The target is the S1 motif domain-containing protein from unclassified Streptomyces.

Target sequence: MFRNHQELDVTVIAVASVGSRVEVDGETGFIDQVKHPSWWDENCPPPEAGDRLHVVVLDASREEPRFSALQRDIDMGRHLRDTEARDHPGRAGTAPQKAGSGGSPHMDSSPAAELQIHSVEDGGATPAVCIVRCMGGVVRTGQRFTTPPAVAVTGDPVLLSLDWIKCYERTVDFIHPPWNAKVGLSGSGVNSLTRGIILTALADEGP

Starting nanobody, numbered straight along the chain as shown: EVQLVESGGGLVQAGGSLRLSCVASGIDIRYISMAWYRQPPGNERDWVATIHGRLLYYADSVKGRFTVSRDNAKNTLYLQMNSLEPEDTATYYCWDQDNLIWGQGTLVTVSS

Structure prediction before any mutation:
């Protein structure tokens, strides 16, 4: 059984346009195309079946675990293991003005943040756990979201609060395009969330 | 220690251009996702542009006017800003989402 931040050696067994399926000890996992050095470095050849890769576990909780072959993710995993073994949690950066006094309600036309649901990992949890992608604007913890009116399949209003955001098991206060993240969503319509739904942030009228 | 230092801000007339730089130290920017944000006076920081691998992403308000790029040899992220408008007046920050690090910011003032 894999554990988050664990390092291991895997073999590529299939390559697709979005990433590579890999194998270790009879179990399979997935490396997203952006988690392979070839995405970032034009001099790195793309992955091929049979390649041996040193990776770190990014998310062991998924039915098919997610790995990264990027040295920066391996180094971060080592850091996170070290800080979790100590009684000092790793430091998470914040957007300084998210909570600042100059952050009074902005009544102007700031672009609305948009999330797209990529998967519902645990829709029965409170909050429901989803994988999302930031499609526009800045998605911040504490924002409230709704669907476009044309998407309300059940006729019930969708009004969701974004309770937390996690990137690589680190809690963060915000993300921007094109980041994927794990999020907690709660509120009206949470049981209607499915892959592909786009959520748009409501104007900040206060929580 | 990871540090990001912006420079290149200043006063410019509407319609003008500026190029901002963000010099990174303690990380290799080749392998991370970096972004530009801006904070207009009295407002929250807004996302402007992202460089994510070979792909570039822009906020709608700056598409066609701003270009993000990087120079891996100088470990420097750039924002080329053309056709500046008074609404572009803000403190501009570079942001490393992977390490959760802000730069200190550089002020851009666009006069009408």
């Amino acid at each position: 059984m894999f554990r988050n931040h664990q390092e291991l050696d895997v073999t590529v067994i299939a390559v697709a346009s979005v990433g590579s399926r890999v194998e270790v000890d009879g179990e399979t996992g997935f490396i997203d195309q952006v988690k392979h050095p070839s995405w970032w470095d034009e001099n790195c050849p793309p992955p091929e079946a049979g390649d041996r890769l040193h990776v770190v576990v990014l998310d062991a909780s998924r039915e098919e675990p997610r790995f990264s072959a990027l040295q920066r993710d391996i180094d971060m995993g080592r850091h996170l293991r070290d800080t979790e073994a100590r009684d000092h949690p790793g430091r998470a950066g914040t957007a300084p003005q998210k909570a600042g006094s100059g952050g009074s309600p902005h009544m102007d036309s700031s672009p609305a943040a948009e999330l797209q649901i990529h998967s519902v990992e645990d829709g029965g949890a409170t909050p429901a756990v989803c994988i999302v992608r930031c499609m526009g604007g800045v998605v911040r913890t504490g924002q409230r979201f709704t669907t476009p009116p044309a998407v309300a399949v059940t006729g019930d209003p969708v009004l969701l609060s974004l309770d937390w955001i996690k990137c690589y098991e680190r809690t963060v206060d915000f993300i921007h395009p094109p980041w994927n993240a794990k999020v907690g969503l709660s509120g009206s319509g949470v049981n209607s969330l499915t892959r592909g739904i786009i959520l748009t942030a409501l104007a900040d009228e206060g929580p | 220690e990871v540090q990001l230092v912006e420079s290149g801000g200043g006063l410019v007339q509407a319609g003008g251009s500026l190029r901002l730089s963000c010099v990174a130290s303690g990380i290799d920017i080749r392998y991370i996702s970096m972004a530009w944000y801006r904070q207009p006076p009295g407002n929250e920081r807004d996302w402007v542009a992202t460089i994510h691998g070979r792909l570039l992403y822009y906020a709608d308000s700056v598409k066609g006017r701003f270009t993000v790029s990087r120079d891996n040899a100088k470990n420097t992220l750039y924002l080329q800003m053309n056709s500046l408008e008074p609404e572009d007046t803000a403190t501009y920050y570079c942001w490393d989402q992977d390490n959760l690090i802000w730069g200190q910011g550089t002020l851009v003032t666009v006069s009408s």

Every structure and every outcome described here was computed from models of the interface; none was measured in an experiment.

The first candidate carries R to W at position 30, in CDR1. Once this change is introduced, the interaction between the nanobody and the target is predicted to weaken. In the template, R30 only grazes the target's W40. The new W30 rests against the target's R21 instead, and the whole binder shifts in its modelled pose. Elsewhere, the binder's W102 loses its contact with the target's A95. A likely reason is size: a bulky aromatic ring is hard to place here without disturbing its surroundings. The template stays as it was.

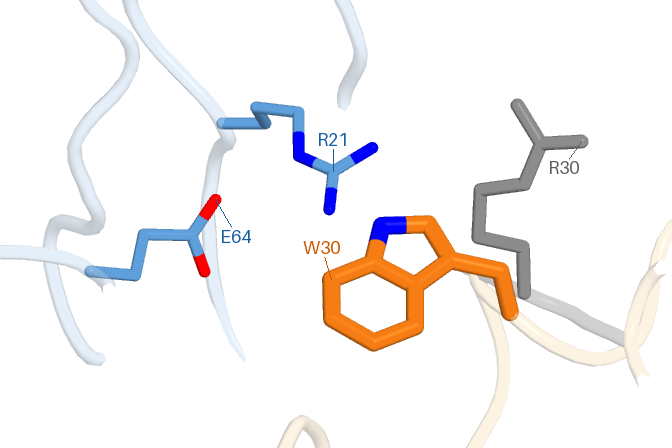
R to W at position 30, with the old binder laid onto the new pose; the old side chain is gray, the new one orange, and the target's residues, R21 and E64, are blue. Here and below, any dashes link polar atoms that lie close in one sampled model; only those that persist from model to model count as bonds in the text.

The next candidate combines G to Y at position 53 with R to K at position 54, neighbors in CDR2. Binding by this double variant is predicted to trail that of the template by a wide margin. In the template, G53 lies lightly against the target's W39 and W40, while R54 brushes S38, W39 and E42. With both changes in place, the model no longer settles on a reliable arrangement, so there are no new contacts to read. Swapping glycine for tyrosine adds a lot of bulk, which may be the problem, but the pair was tried together and the blame can't be divided. Neither change is kept.

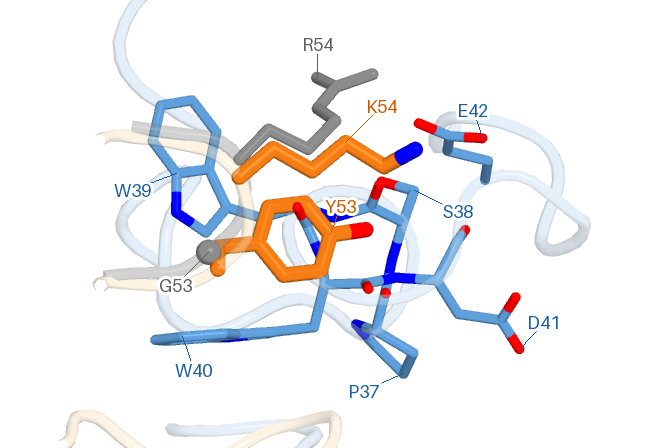
G to Y at position 53 and R to K at position 54, with the variant laid onto the earlier design's pose, near the target's P37, S38, W39, W40, D41 and E42.

Position 54 comes up again, alone this time, with R to M. In this variant, the bond with the target is predicted to be about as strong as in the template. R54 makes only light contact with the target's S38, W39 and E42, and M54 makes no lasting contact at all. The simplest inference is that little was lost because little was there: at this stage the arginine's charge isn't doing much measurable work in the model. With no gain to show, the change is not carried forward.

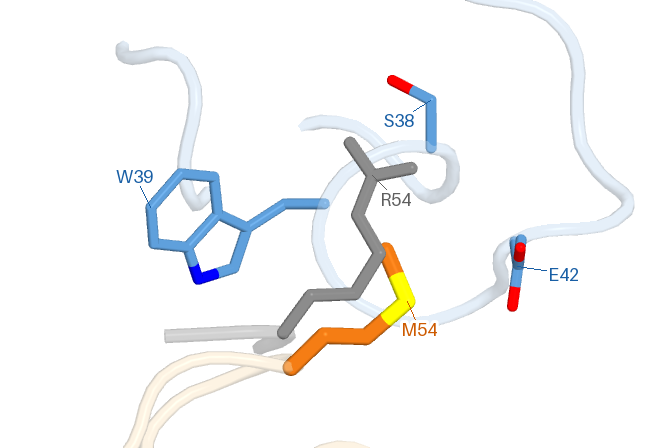
R to M at position 54, near the target's S38, W39 and E42.

Next is T to V at position 50, in CDR2. The predicted effect of this change on binding, judged against the template, is a large reduction. T50 sits against the target's H176 and P178, and its side chain hydrogen-bonds to the backbone of P177. Valine is close to threonine in size but has no hydroxyl group, so it can't make that hydrogen bond. That loss is the probable cause, though the variant gives no dependable pose in which to check it. The template keeps T50.

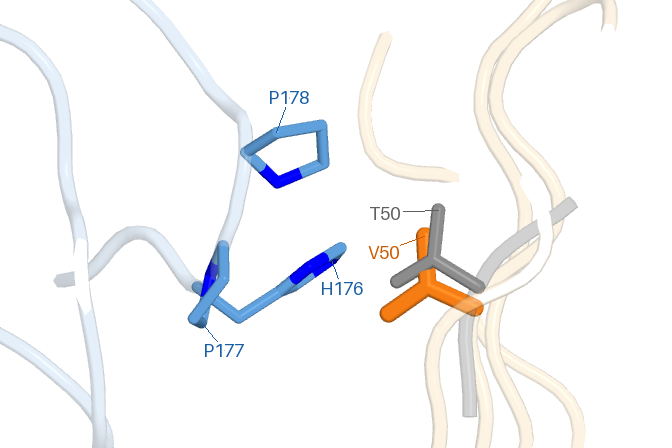
T to V at position 50, beside the target's H176, P177 and P178.

The following candidate has D to E at position 98, in CDR3. Once this change is introduced, the interaction between the nanobody and the target is predicted to strengthen. D98 already forms a salt bridge with the target's R72, touches W179, and hydrogen-bonds through its backbone to R170. E98 keeps all of that and adds a second salt bridge, to the target's K35. The added length of glutamate probably helps it reach both positive charges. There are costs: E98 also comes near the like-charged D73, and the binder's W102 loses the target's A95. E98 joins the template.

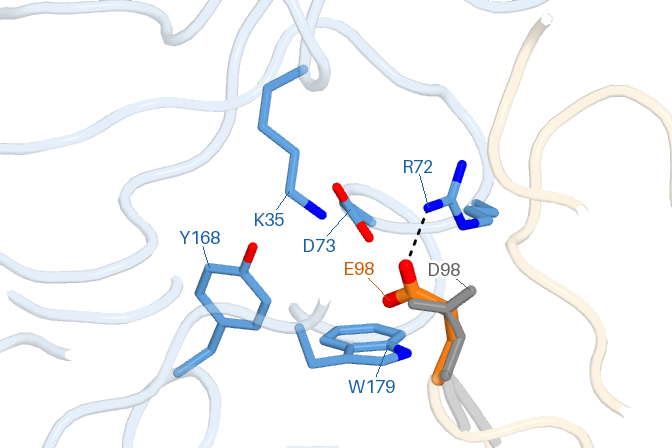
D to E at position 98, with the target's K35, R72, D73, Y168 and W179.

On that new template comes Y to E at position 57, at the far end of CDR2. Binding by this variant is predicted to surpass that of the template. Y57 leans on the target's P178. E57 still touches P178, reaches P177 too, and forms a salt bridge with R133. Gaining a partner of opposite charge is the likeliest benefit. Neighbors also move: H52 gains contact with the target's V34 and a backbone hydrogen bond to W39, L55 reaches P178, and E98 is no longer crowded by D73. In exchange, I32 loses R72 and Q97 loses I175. E57 is carried forward.

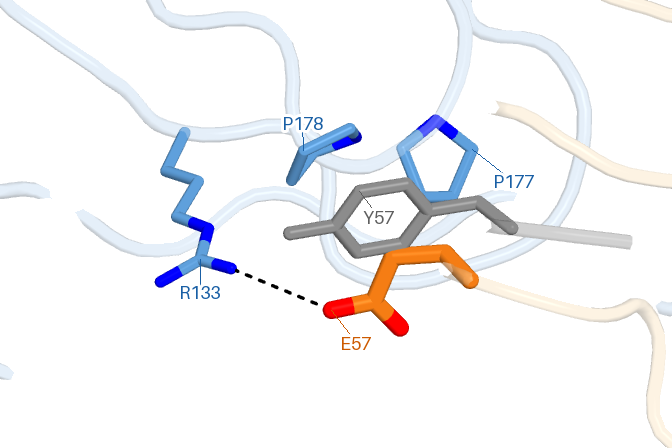
Y to E at position 57, near the target's R133, P177 and P178.

Now two changes arrive together: Y to W at position 31 in CDR1 and H to Y at position 52 in CDR2. In this variant, the bond with the target is predicted to be stronger than in the template. Y31 lies against the target's P37, W40 and D41, with a hydrogen bond to D41 and another from its backbone to R72. W31 gives up the D41 hydrogen bond but keeps the rest. Y52 holds the backbone hydrogen bond to W39 and the contacts with W40, P178 and W179 that H52 had, losing only V34. Larger aromatic surface among the target's tryptophans and prolines may explain the gain, but this candidate can't say which change supplies it. Both enter the template.

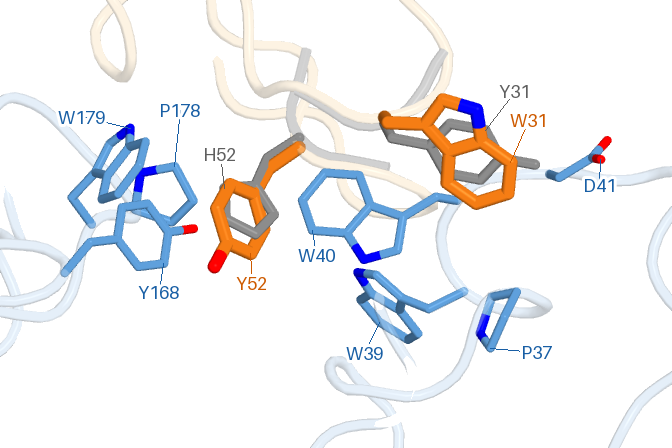
Y to W at position 31 and H to Y at position 52, with the target's P37, W39, W40, D41, Y168, P178 and W179.

Another pair follows: Y to R at position 52 and L to I at position 100, in CDR3. The predicted effect of the two on binding, judged against the template, is a large reduction. Y52 sits among the target's W40, P178 and W179, and L100 rests on V172. The variant yields no trustworthy pose. Replacing an aromatic ring with a charged, flexible chain in a largely aromatic spot seems the more drastic step, yet leucine to isoleucine also changes the side chain's shape, and the two weren't separated. The template holds.

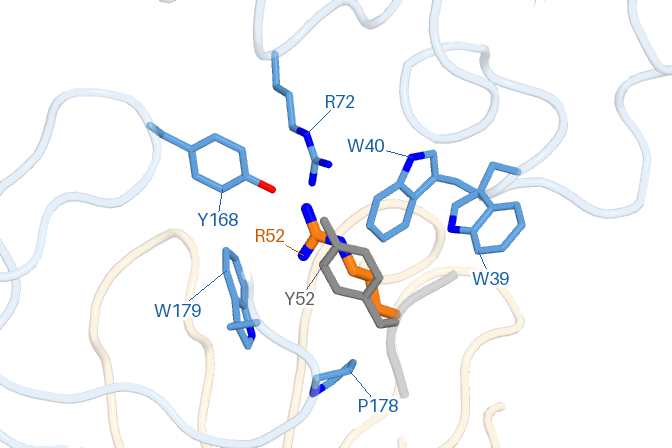
Y to R at position 52, with the variant laid onto the earlier design's pose, near the target's W39, W40, R72, Y168, P178 and W179.

The next candidate reverses an earlier step, with E to D at position 98. Once this change is introduced, the interaction between the nanobody and the target is predicted to weaken. E98 bridges to the target's R72, lies against R72 and W179, and uses its backbone to hydrogen-bond with R170. D98 retains only the salt bridge, and the binder's E44 loses its own bridge to R140. The shorter acid probably fills this site less well, which agrees with the gain seen when glutamate first came in. E98 stays.

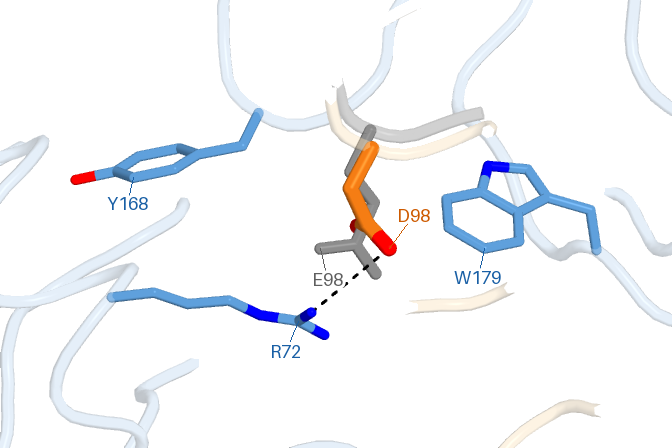
E to D at position 98, near the target's R72, Y168 and W179.

Position 30 returns with R to G. Binding by this variant is predicted to fall far behind that of the template. In the current template, R30 is more engaged than it was at the start: it lies against the target's D41 and forms a salt bridge with it. G30 has no side chain to do either and just skims W40. Nearby, W31 loses P37 and D41, and R54 moves from W39 to E42. Losing the charge pair is a sensible explanation, perhaps compounded by the disturbance around it. R30 remains.

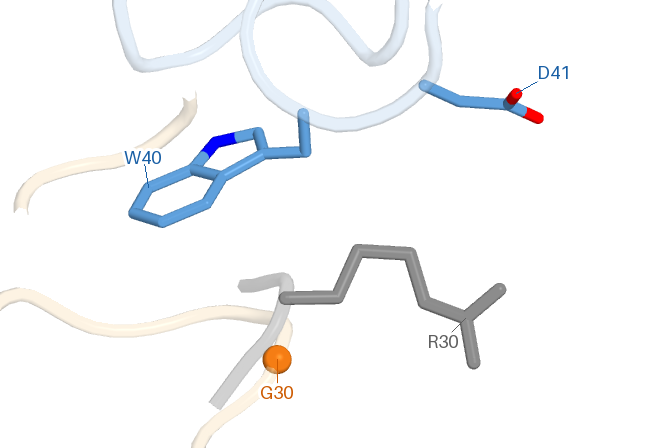
R to G at position 30, near the target's W40 and D41.

Then come I to W at position 32, in CDR1, and T to E at position 50. In this double variant, the bond with the target is predicted to be much weaker than in the template. I32 only skirts the target's W40 and R72, whereas T50 sits against H176 and P178 and hydrogen-bonds to the backbone of P177. No firm pose emerges. Glutamate is larger than threonine and charged, a poor match for that snug spot, and the earlier valine result also points to position 50 as sensitive. Still, the tryptophan may share the blame. Both changes are dropped.

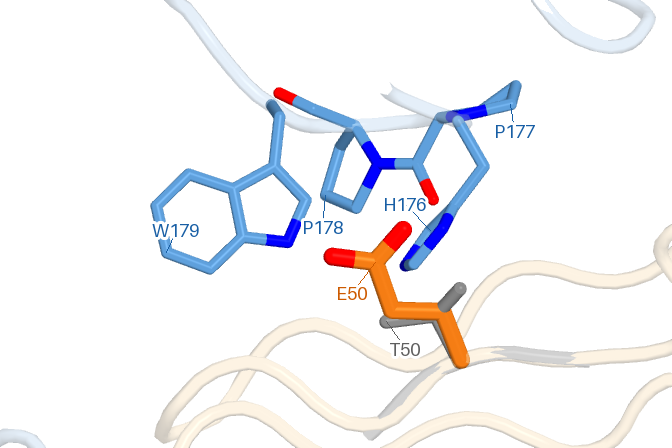
T to E at position 50, with the variant laid onto the earlier design's pose, near the target's H176, P177, P178 and W179.

Two more changes are paired next: A to L at position 35, in CDR1, and L to D at position 55, in CDR2. Their predicted effect on binding, judged against the template, is a large reduction. A35 is a small residue against the target's H176, and L55 is a greasy one against W39 and P178. Again the model offers no pose worth trusting. Extra bulk at 35 and a charge in a nonpolar contact at 55 are both plausible culprits, and this candidate doesn't tell them apart. The template is unchanged.

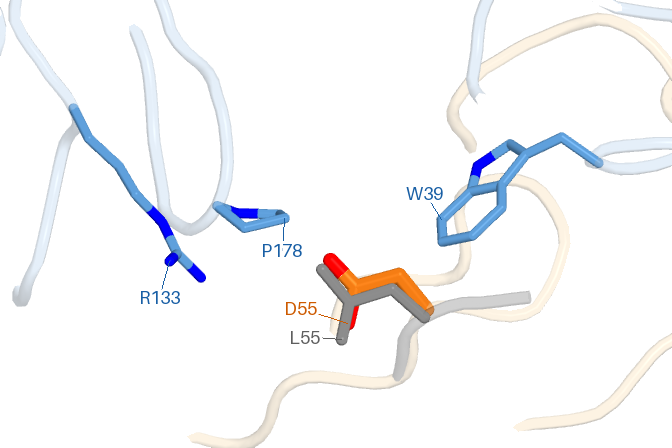
L to D at position 55, with the variant laid onto the earlier design's pose, near the target's W39, R133 and P178.

R to E at position 54 is tried on its own. Once it is introduced, the interaction between the nanobody and the target is predicted to weaken severely. R54 now touches the target's W39 and shares a backbone-to-backbone hydrogen bond with it. The variant has no reliable pose, so the fate of those contacts is unknown. Reversing the charge close to the target's E42 would be expected to cause repulsion, something the uncharged methionine tried earlier would not do. R54 stays.

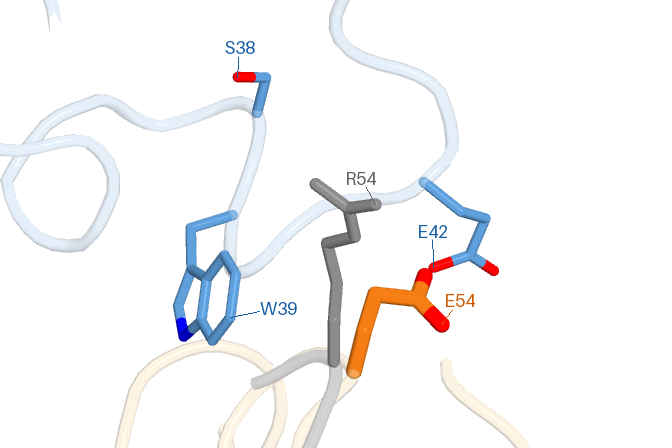
R to E at position 54, with the variant laid onto the earlier design's pose, near the target's S38, W39 and E42.

Position 55 gets a second look, with L to N alone. Binding by this variant is predicted to trail that of the template by a wide margin. L55 touches both W39 and P178 of the target; N55 keeps W39 but loses P178. The effects spread: R30 loses its contact with D41, W31 loses P37, and R54 swaps W39 for E42. A polar side chain is probably a poor substitute for leucine against these nonpolar surfaces. L55 is retained.

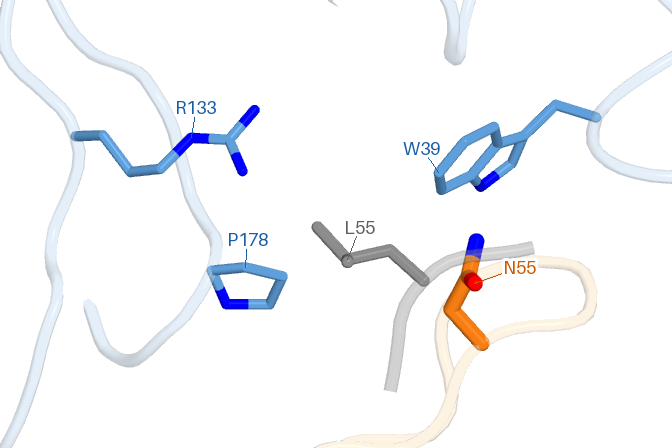
L to N at position 55, near the target's W39, R133 and P178.

Finally, W to Y at position 31 undoes half of the earlier pair while leaving Y52 in place. In this variant, the bond with the target is predicted to be weaker than in the template. Y31 still lies against the target's P37, W40 and D41, but the backbone hydrogen bond to R72 is gone. Tyrosine made that bond in an earlier template, so its loss reflects the pose and not a limit of the residue. The smaller aromatic surface may also count. Either way, the tryptophan earns its place here.

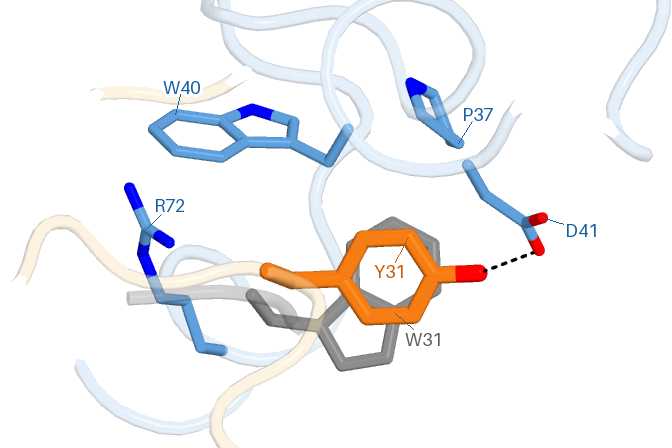
W to Y at position 31, near the target's P37, W40, D41 and R72.

The best design overall is therefore the template that combines W31, Y52, E57 and E98. It is predicted to bind far better than the starting nanobody, and its modelled interface is a confident one.

Best design: EVQLVESGGGLVQAGGSLRLSCVASGIDIRWISMAWYRQPPGNERDWVATIYGRLLEYADSVKGRFTVSRDNAKNTLYLQMNSLEPEDTATYYCWDQENLIWGQGTLVTVSS

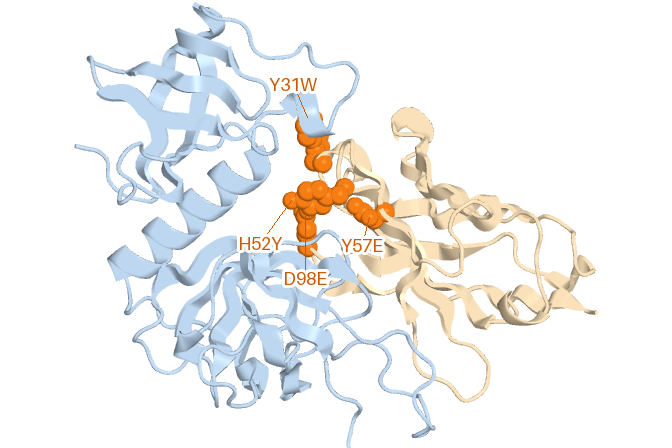
The whole complex of the final design, with the target pale blue, the binder pale orange, and the side chains that differ from the start shown as orange spheres.

What does this target want from a binder? The predictions favor acids that meet its positive charges: glutamate at 98, facing R72, where aspartate does less well in both comparisons, and glutamate at 57, facing R133. They favor the reverse at 30, where arginine pairs with the target's D41 and neither tryptophan nor glycine replaces it well.

Around the target's W39, W40 and P178, they favor aromatic and greasy side chains. Tryptophan beats tyrosine at 31, and leucine at 55 is much better than asparagine. Tyrosine at 52 belongs to the best design, but its own share was never isolated. Threonine at 50 looks hard to replace, since it combines a snug fit with a hydrogen bond to the backbone of P177.

As for what to avoid, a negative charge at 54 is predicted to be costly, though methionine was tolerated there in the starting design. Bulk at 35 or 53, and isoleucine at 100, appeared only in pairs that failed in the model, so caution there is reasonable but unproven.